# Exploring a minibinder's interface with a plant U3 RNA-associated protein

Target sequence: MADVVQYRLEKTLIELEDLERKGIFSRAELAEIVKKRRKFEYSLKRPSPLKQDYLTFIDYEKHLHQLRCLRARSIARELKESGTKKRLKKSVSDDAGILRILGIFRLAVMRFKGDIDLWFRYLEFCREHGHGRMKKV

Starting binder sequence: QSIIEEALEALKQLVEQLGESPSEAQIKEAIKYIKPFMEDIDDDDEDVTEVLADLEERLEEMLKEVEEEDDQ

Predicted structure:
Amino acid sequence: MADVVQYRLEKTLIELEDLERKGIFSRAELAEIVKKRRKFEYSLKRPSPLKQDYLTFIDYEKHLHQLRCLRARSIARELKESGTKKRLKKSVSDDAGILRILGIFRLAVMRFKGDIDLWFRYLEFCREHGHGRMKKV
Amino acid sequence: QSIIEEALEALKQLVEQLGESPSEAQIKEAIKYIKPFMEDIDDDDEDVTEVLADLEERLEEMLKEVEEEDDQ
């Protein structure tokens, strides 16, 4: 069986290439993202990962998602102001950050099932990002 | 498939965990969580609405049981 961590990282390459194509992240920034994600993924594969390992990974992905959104909005504004008809196309990368964070939360609560506060953190994230968008898919 | 479906499954498991180690404060917090969540979901999804109503009822039953432990 192929390494699960490496498989997951490879599946994100399409997302990352899309972000580079859109100009949201530079090649150097994407390399750092892959490096950080690899480090986090392997920390969760240790025999006894800590709850903090999951939370730190979640925090990283949250900040990355926020930065992605901020830069996407800035690029969209520049395209509109330039008078071009070109627009950022909706793509696999648009929701990838949220889905990734949900995946990490799932792993965390399955590992720490009795941690009720962790379940509430997970649910609050779902509520925060569940407004209408996913209902229409 | 959707964040709503994800949240429903997580909420079901939270209710199960609360049933194993009941805490009045956490049960009340869970009930308070459900109301805004129901408002965020369109009523045209009858299955989701029914599941949420069932979970709220189960939490209220748990709350009654914990409060009865305080009676003489």

The target is a U3 small nucleolar RNA-associated protein 6 N-terminal domain-containing protein from flowering plants (Mesangiospermae). Its largely helical site includes Leu102, Ile116, Trp119, Phe120, Tyr122, Leu123 and Cys126, alongside charged Arg106, Lys113, Asp117 and Arg127. The 72-residue minibinder meets it with helices 1 and 2. Below, residues numbered above 72 are the target's, and all others are the binder's.

Every structure and effect on binding here comes from computation rather than experiment. Each round makes substitutions in the parent, the best design so far, and is judged against it.

## Round 1

Q: In helix 1, Glu6 touches Leu102, forms a salt bridge with Arg106 and hydrogen-bonds to Tyr122. In helix 2, Gln26 touches Ile116. Does E6L with Q26N help or hurt?

A: It helps predicted binding, and this variant becomes the parent. Leu6 rests against Arg106 and Val137, Asn26 stays on Ile116, and Gln1 gains a backbone hydrogen bond to Val137. Glu6's polar contacts appear dispensable, though either substitution could explain the gain.

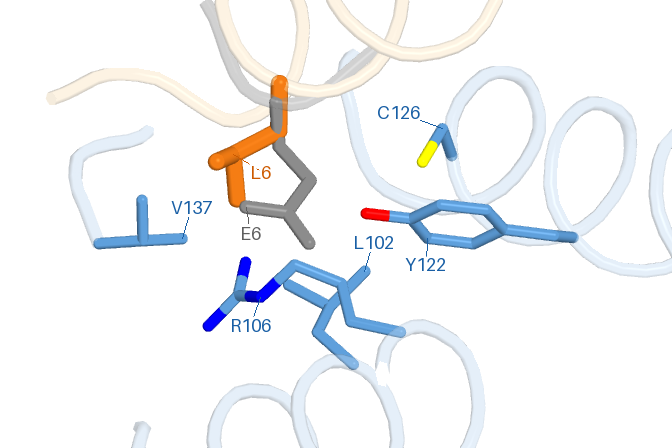
E6L with target Leu102, Arg106, Tyr122 and Val137; the old side chain is gray, the new one orange and the target's residues blue. The close-ups each come from a single predicted structure, whose polar contacts are dashed; a bond that most other predictions lack is treated as absent in the text.

## Round 2

Q: Ala7, in helix 1, sits against Cys126. In the model, does A7L tighten or loosen the complex?

A: It loosens the modelled complex. Leu7 still touches Cys126, but Ile3 no longer does, and neighbouring contacts rearrange. The larger side chain probably prevents the helix from seating closely.

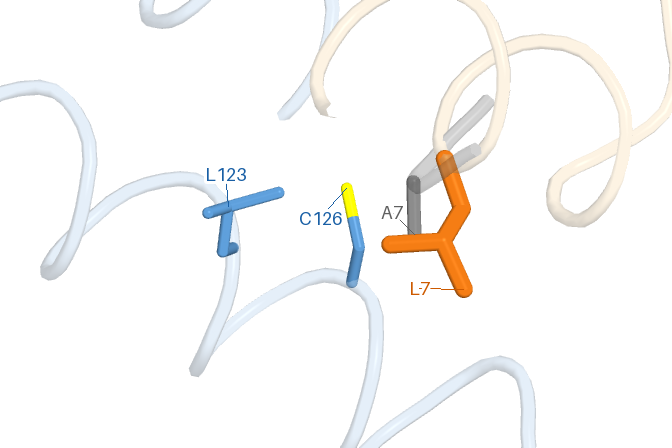
A7L beside target Leu123 and Cys126.

## Round 3

Q: In helix 1, Ile3 contacts Leu102, Cys126, His129, Gly130 and Lys135, and Leu11 touches Leu123. In helix 2, Asn26 meets Ile116 and Ala30 meets Phe120. How would a binder carrying I3Q, L11I, N26F and A30L fare?

A: Likely far worse than the parent. No reliable binding arrangement emerges. Polar glutamine may suit Ile3's niche poorly, but the other substitutions could share the blame.

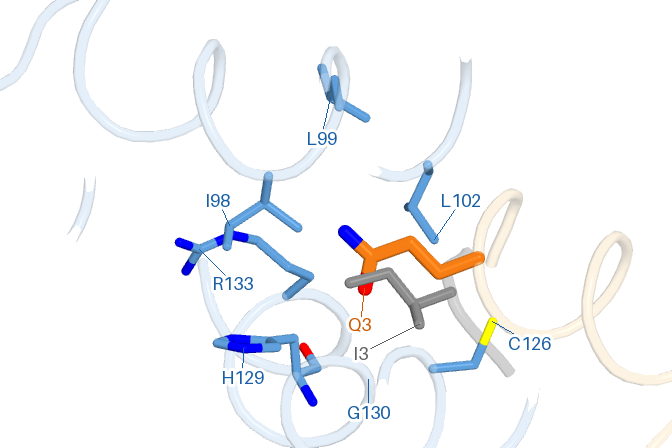
I3Q among target Leu102, Cys126, His129 and Gly130.

## Round 4

Q: Leu14, in helix 1, nestles among Ile116, Trp119 and Phe120, while Phe37, in helix 2, lies against Arg127. How do L14F and F37Q affect affinity?

A: Predicted affinity drops sharply. Phe14 trades Ile116 for Leu123, Gln37 stays on Arg127, and the binder shifts, with Ile3 leaving Leu102 and Cys126. Adding a ring at 14, removing one at 37, or both may upset the fit.

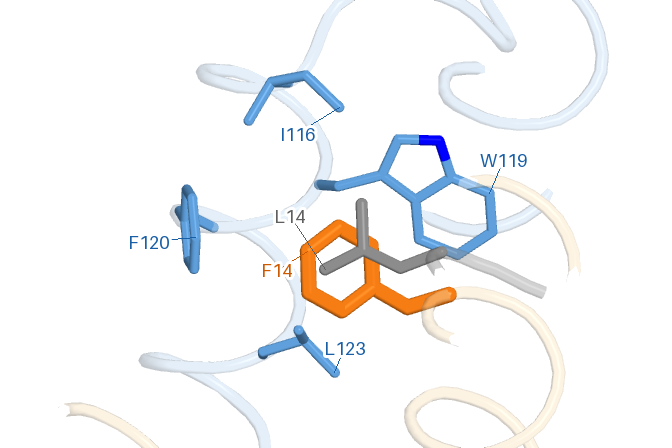
L14F with target Ile116, Trp119, Phe120 and Leu123.

## Round 5

Q: Ala7 touches Cys126, while loop residue Asp42 has no lasting target contact. Is A7V with D42E worth pursuing?

A: No, it is predicted to bind worse. Val7 keeps Cys126 and Glu42 remains unengaged, but Ile3 loses Cys126 and His129. The resemblance to A7L suggests little spare room at position 7.

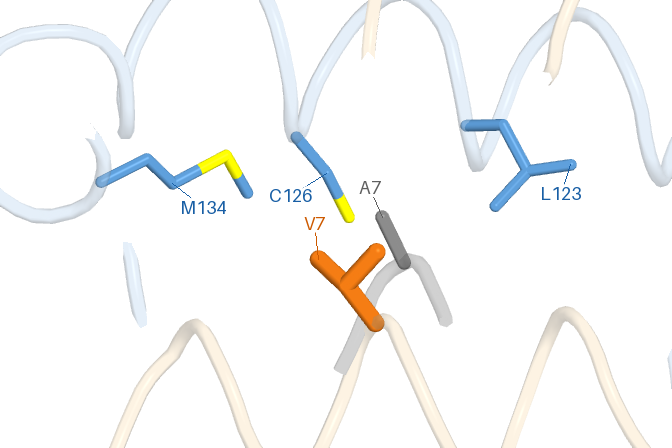
A7V near target Leu123, Cys126 and Met134.

## Round 6

Q: Ile3 occupies the niche around Leu102 and Cys126, and Phe37 leans on Arg127. What happens with I3K and F37Y?

A: Predicted binding gets much weaker, and the binder's placement becomes uncertain. Burying lysine's charge or tyrosine's hydroxyl could be costly, since both give up contact with water.

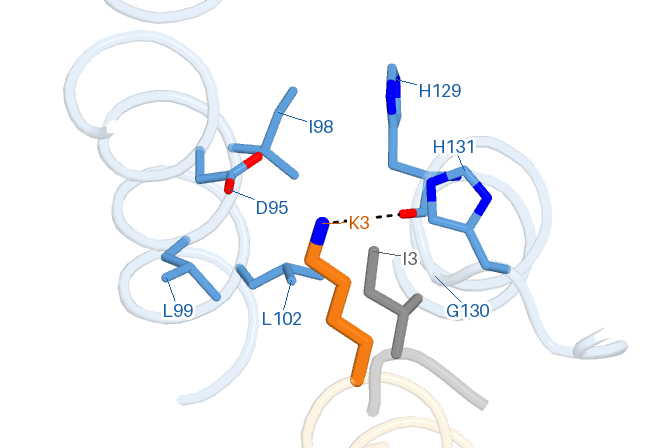
I3K among target Ile98, Leu99, Leu102 and His129.

## Round 7

Q: Gln13, in helix 1, touches Trp119. Ala30 meets Phe120, Phe37 meets Arg127, and Asp42 has no steady partner. Do Q13D, A30I, F37M and D42Y help or hurt?

A: They hurt predicted binding badly. Asp13 and Ile30 keep the same partners and Tyr42 finds none, but Met37 only grazes Arg127, and Ala10 loses Trp119. Crowding at 30 or losing the ring at 37 may contribute.

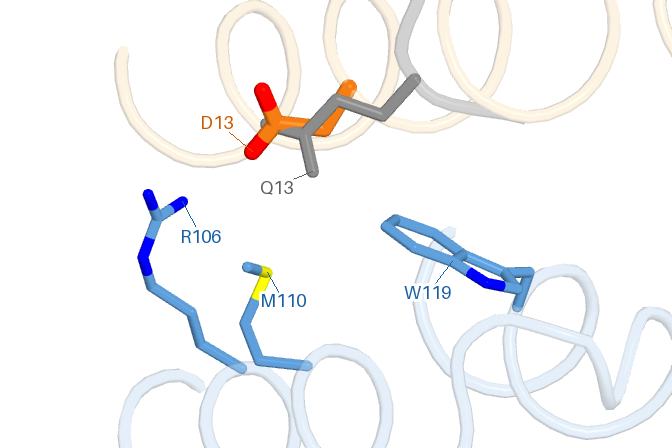
Q13D near target Arg106, Met110 and Trp119.

## Round 8

Q: Leu18, in helix 1, rests on Ile116. Does L18F tighten or loosen the modelled complex?

A: It loosens it in the model. Phe18 still touches Ile116, while Gln1 and Leu6 lose Val137. The rigid ring may fit less comfortably, though the contacts offer no clear explanation.

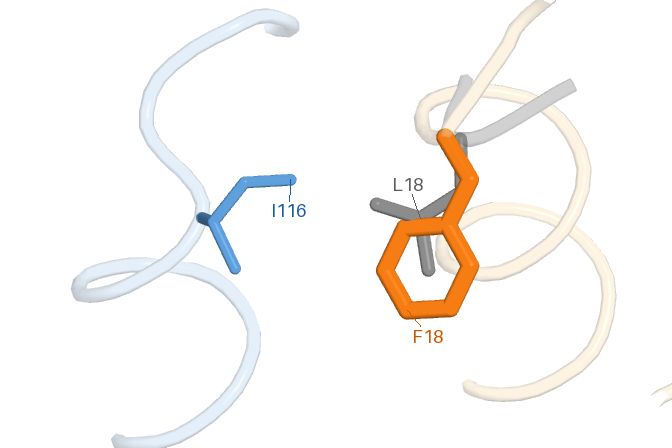
L18F beside target Ile116.

## Round 9

Q: Ile3 and Ala7, a helical turn apart, both touch Cys126. Were the binder to carry I3R and A7G, how would it fare?

A: Likely far worse than the parent, with no dependable placement. Arginine brings charge to a largely nonpolar niche, while glycine removes a methyl group and tends to destabilize helices. Either could matter.

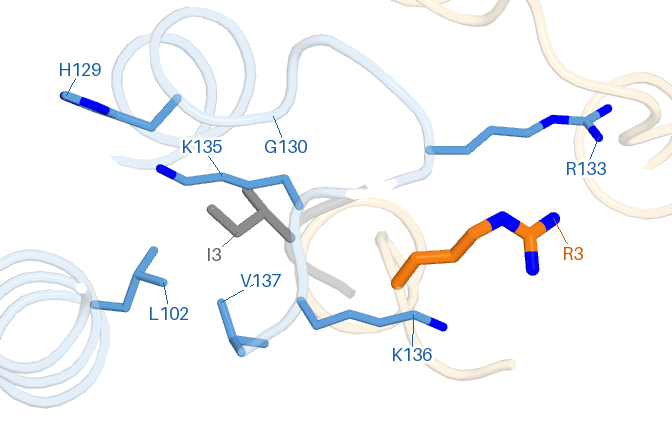
I3R, overlaid on the parent's pose, near target Leu102, His129, Gly130 and Lys135.

## Round 10

Q: Terminal Gln1 hydrogen-bonds to Val137, Leu6 touches Arg106 and Val137, Asn26 meets Ile116, and Phe37 meets Arg127. How do Q1V, L6D, N26L and F37Q affect affinity?

A: Computed affinity falls steeply, leaving the new contacts uncertain. Losing hydrophobic surface at 6 and 37 is one possible cause.

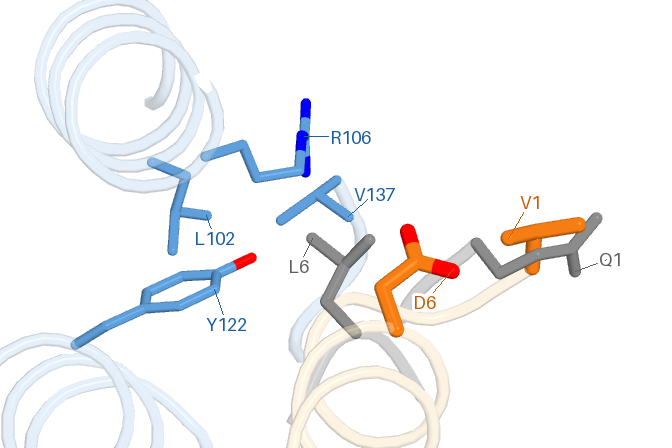
L6D and Q1V, overlaid on the parent's pose, with target Leu102, Arg106, Tyr122 and Val137.

## Round 11

Q: Glu29, in helix 2, lies against Phe120, while loop residue Asp45 makes no consistent contact. Is E29L with D45N worth pursuing?

A: No, weaker binding is expected. Leu29 keeps Phe120 and Asn45 remains unengaged. Elsewhere, Gln13 gains Met110, Asp40 gains His131 and Leu6 loses Val137. These shifts do not explain the decline.

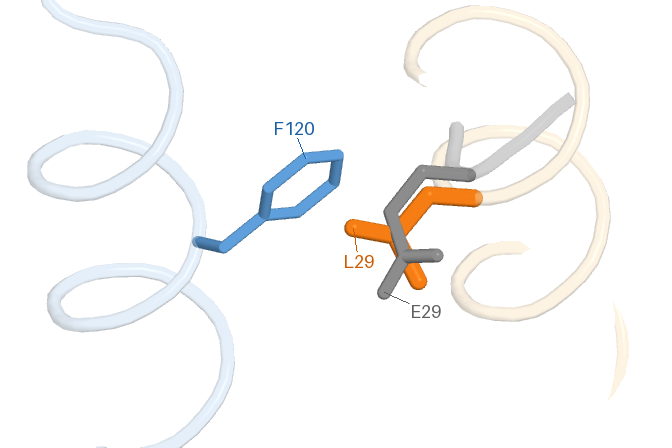
E29L beside target Phe120.

## Round 12

Q: Pro36, within helix 2, touches Arg127. What happens to binding with P36Q?

A: It is predicted to improve, and P36Q joins the parent. Gln36 still touches Arg127. Unlike proline, glutamine can donate a backbone hydrogen bond, so a more regular helix may explain the gain. Gln1 and Leu6 lose Val137 and Tyr33 loses Glu124, suggesting those contacts are expendable.

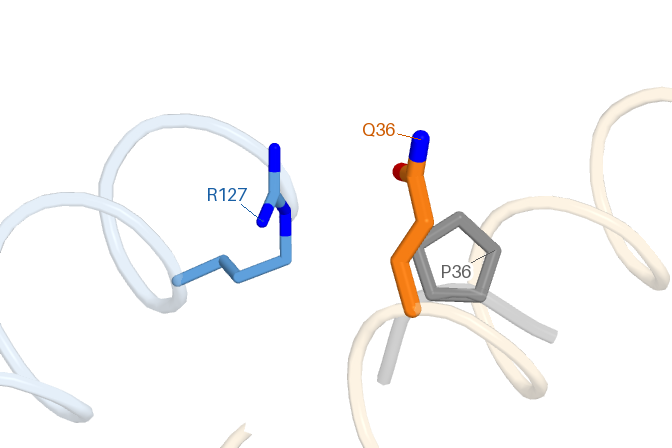
P36Q beside target Arg127.

## Round 13

Q: Ala10, in helix 1, faces Trp119, Tyr122 and Leu123. In helix 2, Asn26 meets Ile116, Tyr33 touches Leu123 and Arg127, and Asp40 forms a salt bridge with Arg127 and contacts His131 and Lys135. Do A10L, N26T, Y33R and D40E help or hurt?

A: They hurt greatly in the prediction, which yields no convincing complex. Leucine may overfill Ala10's space, and Arg33 may repel Arg127, but neither is tested alone.

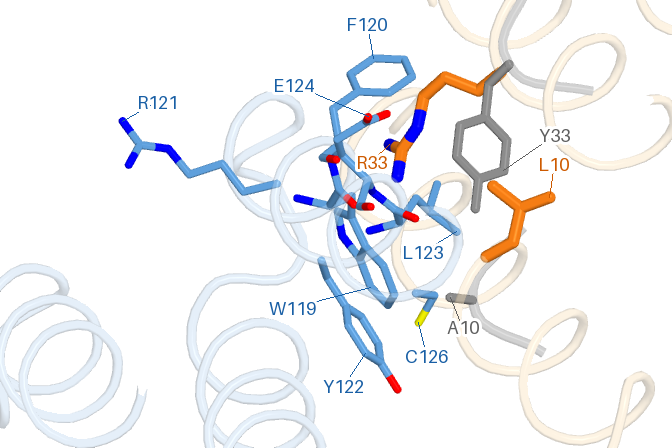
Y33R and A10L, overlaid on the parent's pose, with target Trp119, Tyr122, Leu123 and Glu124.

## Round 14

Q: Ala10 sits against Trp119, Tyr122 and Leu123, and Gln17, further along helix 1, touches Lys113. Ala30 meets Phe120, and Asp40 pairs with Arg127. Do A10F, Q17Y, A30M and D40W tighten or loosen the complex?

A: They loosen the modelled complex severely, and the binder cannot be placed reliably. Every substitution adds bulk and D40W removes a salt-bridging charge, so crowding and lost attraction are both plausible.

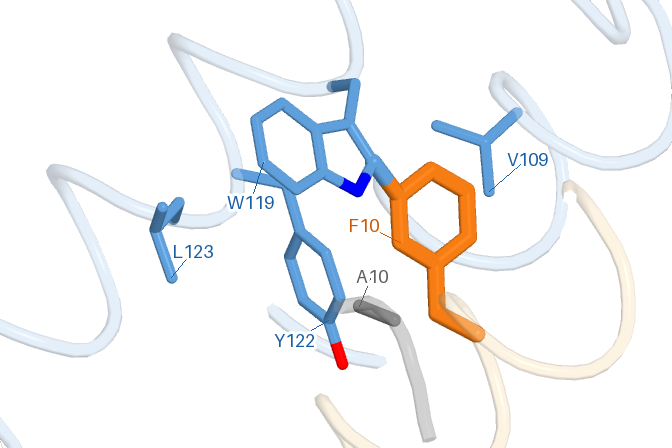
A10F among target Val109, Trp119, Tyr122 and Leu123.

## Round 15

Q: Glu9, in helix 1, brushes Arg106, and Glu39, in helix 2, brushes Lys135. Glu29 touches Phe120, and Tyr33 hydrogen-bonds to Leu123's backbone. How would a binder with E9K, E29Y, Y33D and E39K fare?

A: Likely far worse than the parent. Its contacts cannot be assigned with confidence, but the new lysines may face repulsion from Arg106 and Lys135, and aspartate may suit nonpolar Leu123 poorly.

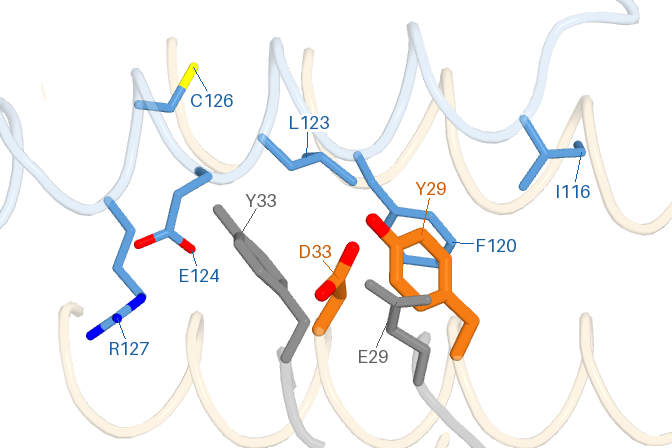
Y33D and E29Y, overlaid on the parent's pose, with target Phe120, Leu123, Glu124 and Arg127.

## Round 16

Q: Gln13 touches Trp119, Glu29 touches Phe120, Tyr33 spans Leu123 and Arg127, and loop residue Ile41 skims Met134 and Lys135. How do Q13G, E29R, Y33T and I41V affect affinity?

A: Predicted affinity increases, and all four enter the parent. Arg29 keeps Phe120 and adds a salt bridge to Asp117. Thr33 touches Leu123, while Gly13 and Val41 only graze Trp119 and Met134, respectively. Gln17 gains Trp119, Phe37 settles against Leu123 and Arg127, and Asp40 loses His131. The charge pair and repacking may both help, but no single substitution can take the credit.

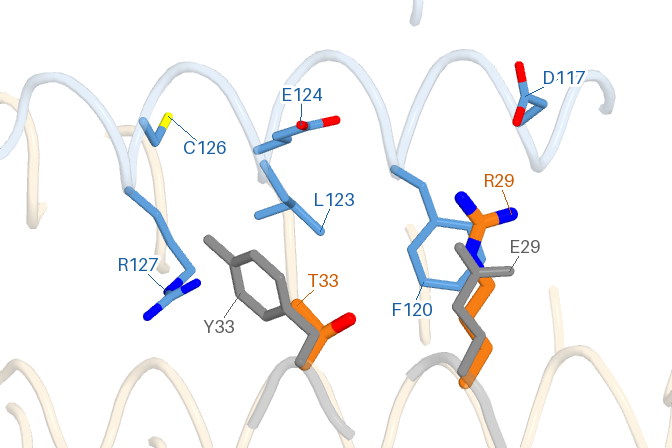
Y33T and E29R with target Asp117, Phe120, Leu123 and Arg127.

## Round 17

Q: Gln17 touches Lys113 and Trp119, and Thr33 touches Leu123. Is Q17I with T33M worth pursuing?

A: Not for binding, which is predicted to be about the same, so the parent stays. Ile17 keeps the same partners, and Met33 reaches beyond Leu123 to Glu124 and Arg127. The extra contact may add little, or the substitutions may offset each other.

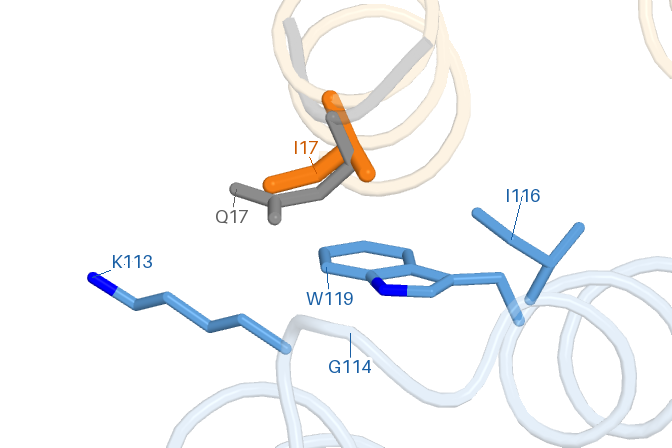
Q17I near target Lys113, Gly114, Ile116 and Trp119.

## The resulting design

The best design comes from round 16: QSIIELALEALKGLVEQLGESPSEANIKRAIKTIKQFMEDVDDDDEDVTEVLADLEERLEEMLKEVEEEDDQ

It carries E6L, Q13G, Q26N, E29R, Y33T, P36Q and I41V. It is predicted to bind far better than the starting binder, with a confidently modelled interface.

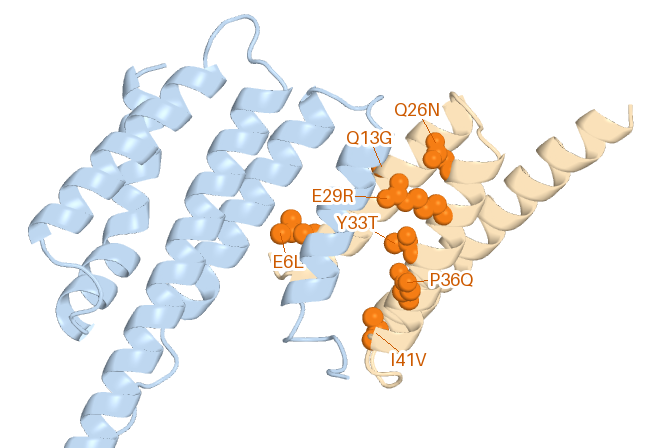
The final complex, with the target pale blue, the binder pale orange and side chains that differ from the start as orange spheres.

## What this target wants

Along helix 1, the predictions favor closely fitted nonpolar side chains: Ile3 by Leu102 and Cys126, small Ala7 on Cys126, small Ala10 against Trp119, Tyr122 and Leu123, and leucines at 11, 14 and 18 across the patch from Ile116 to Leu123.

Along helix 2, they favor keeping Ala30 on Phe120 and aromatic Phe37 against Leu123, Cys126, Arg127 and Met134, with glutamine rather than proline at 36. Complementary charges border this core: Glu9 with Arg106, Arg29 with Asp117, and Asp40 with Arg127.

The clearest things to avoid are added bulk at 7, phenylalanine at 18 and proline at 36. More tentatively, because these came in combinations, the predictions disfavor polar or charged residues at 3, larger ones at 10, 14 and 30, charge at 33, and replacing Phe37.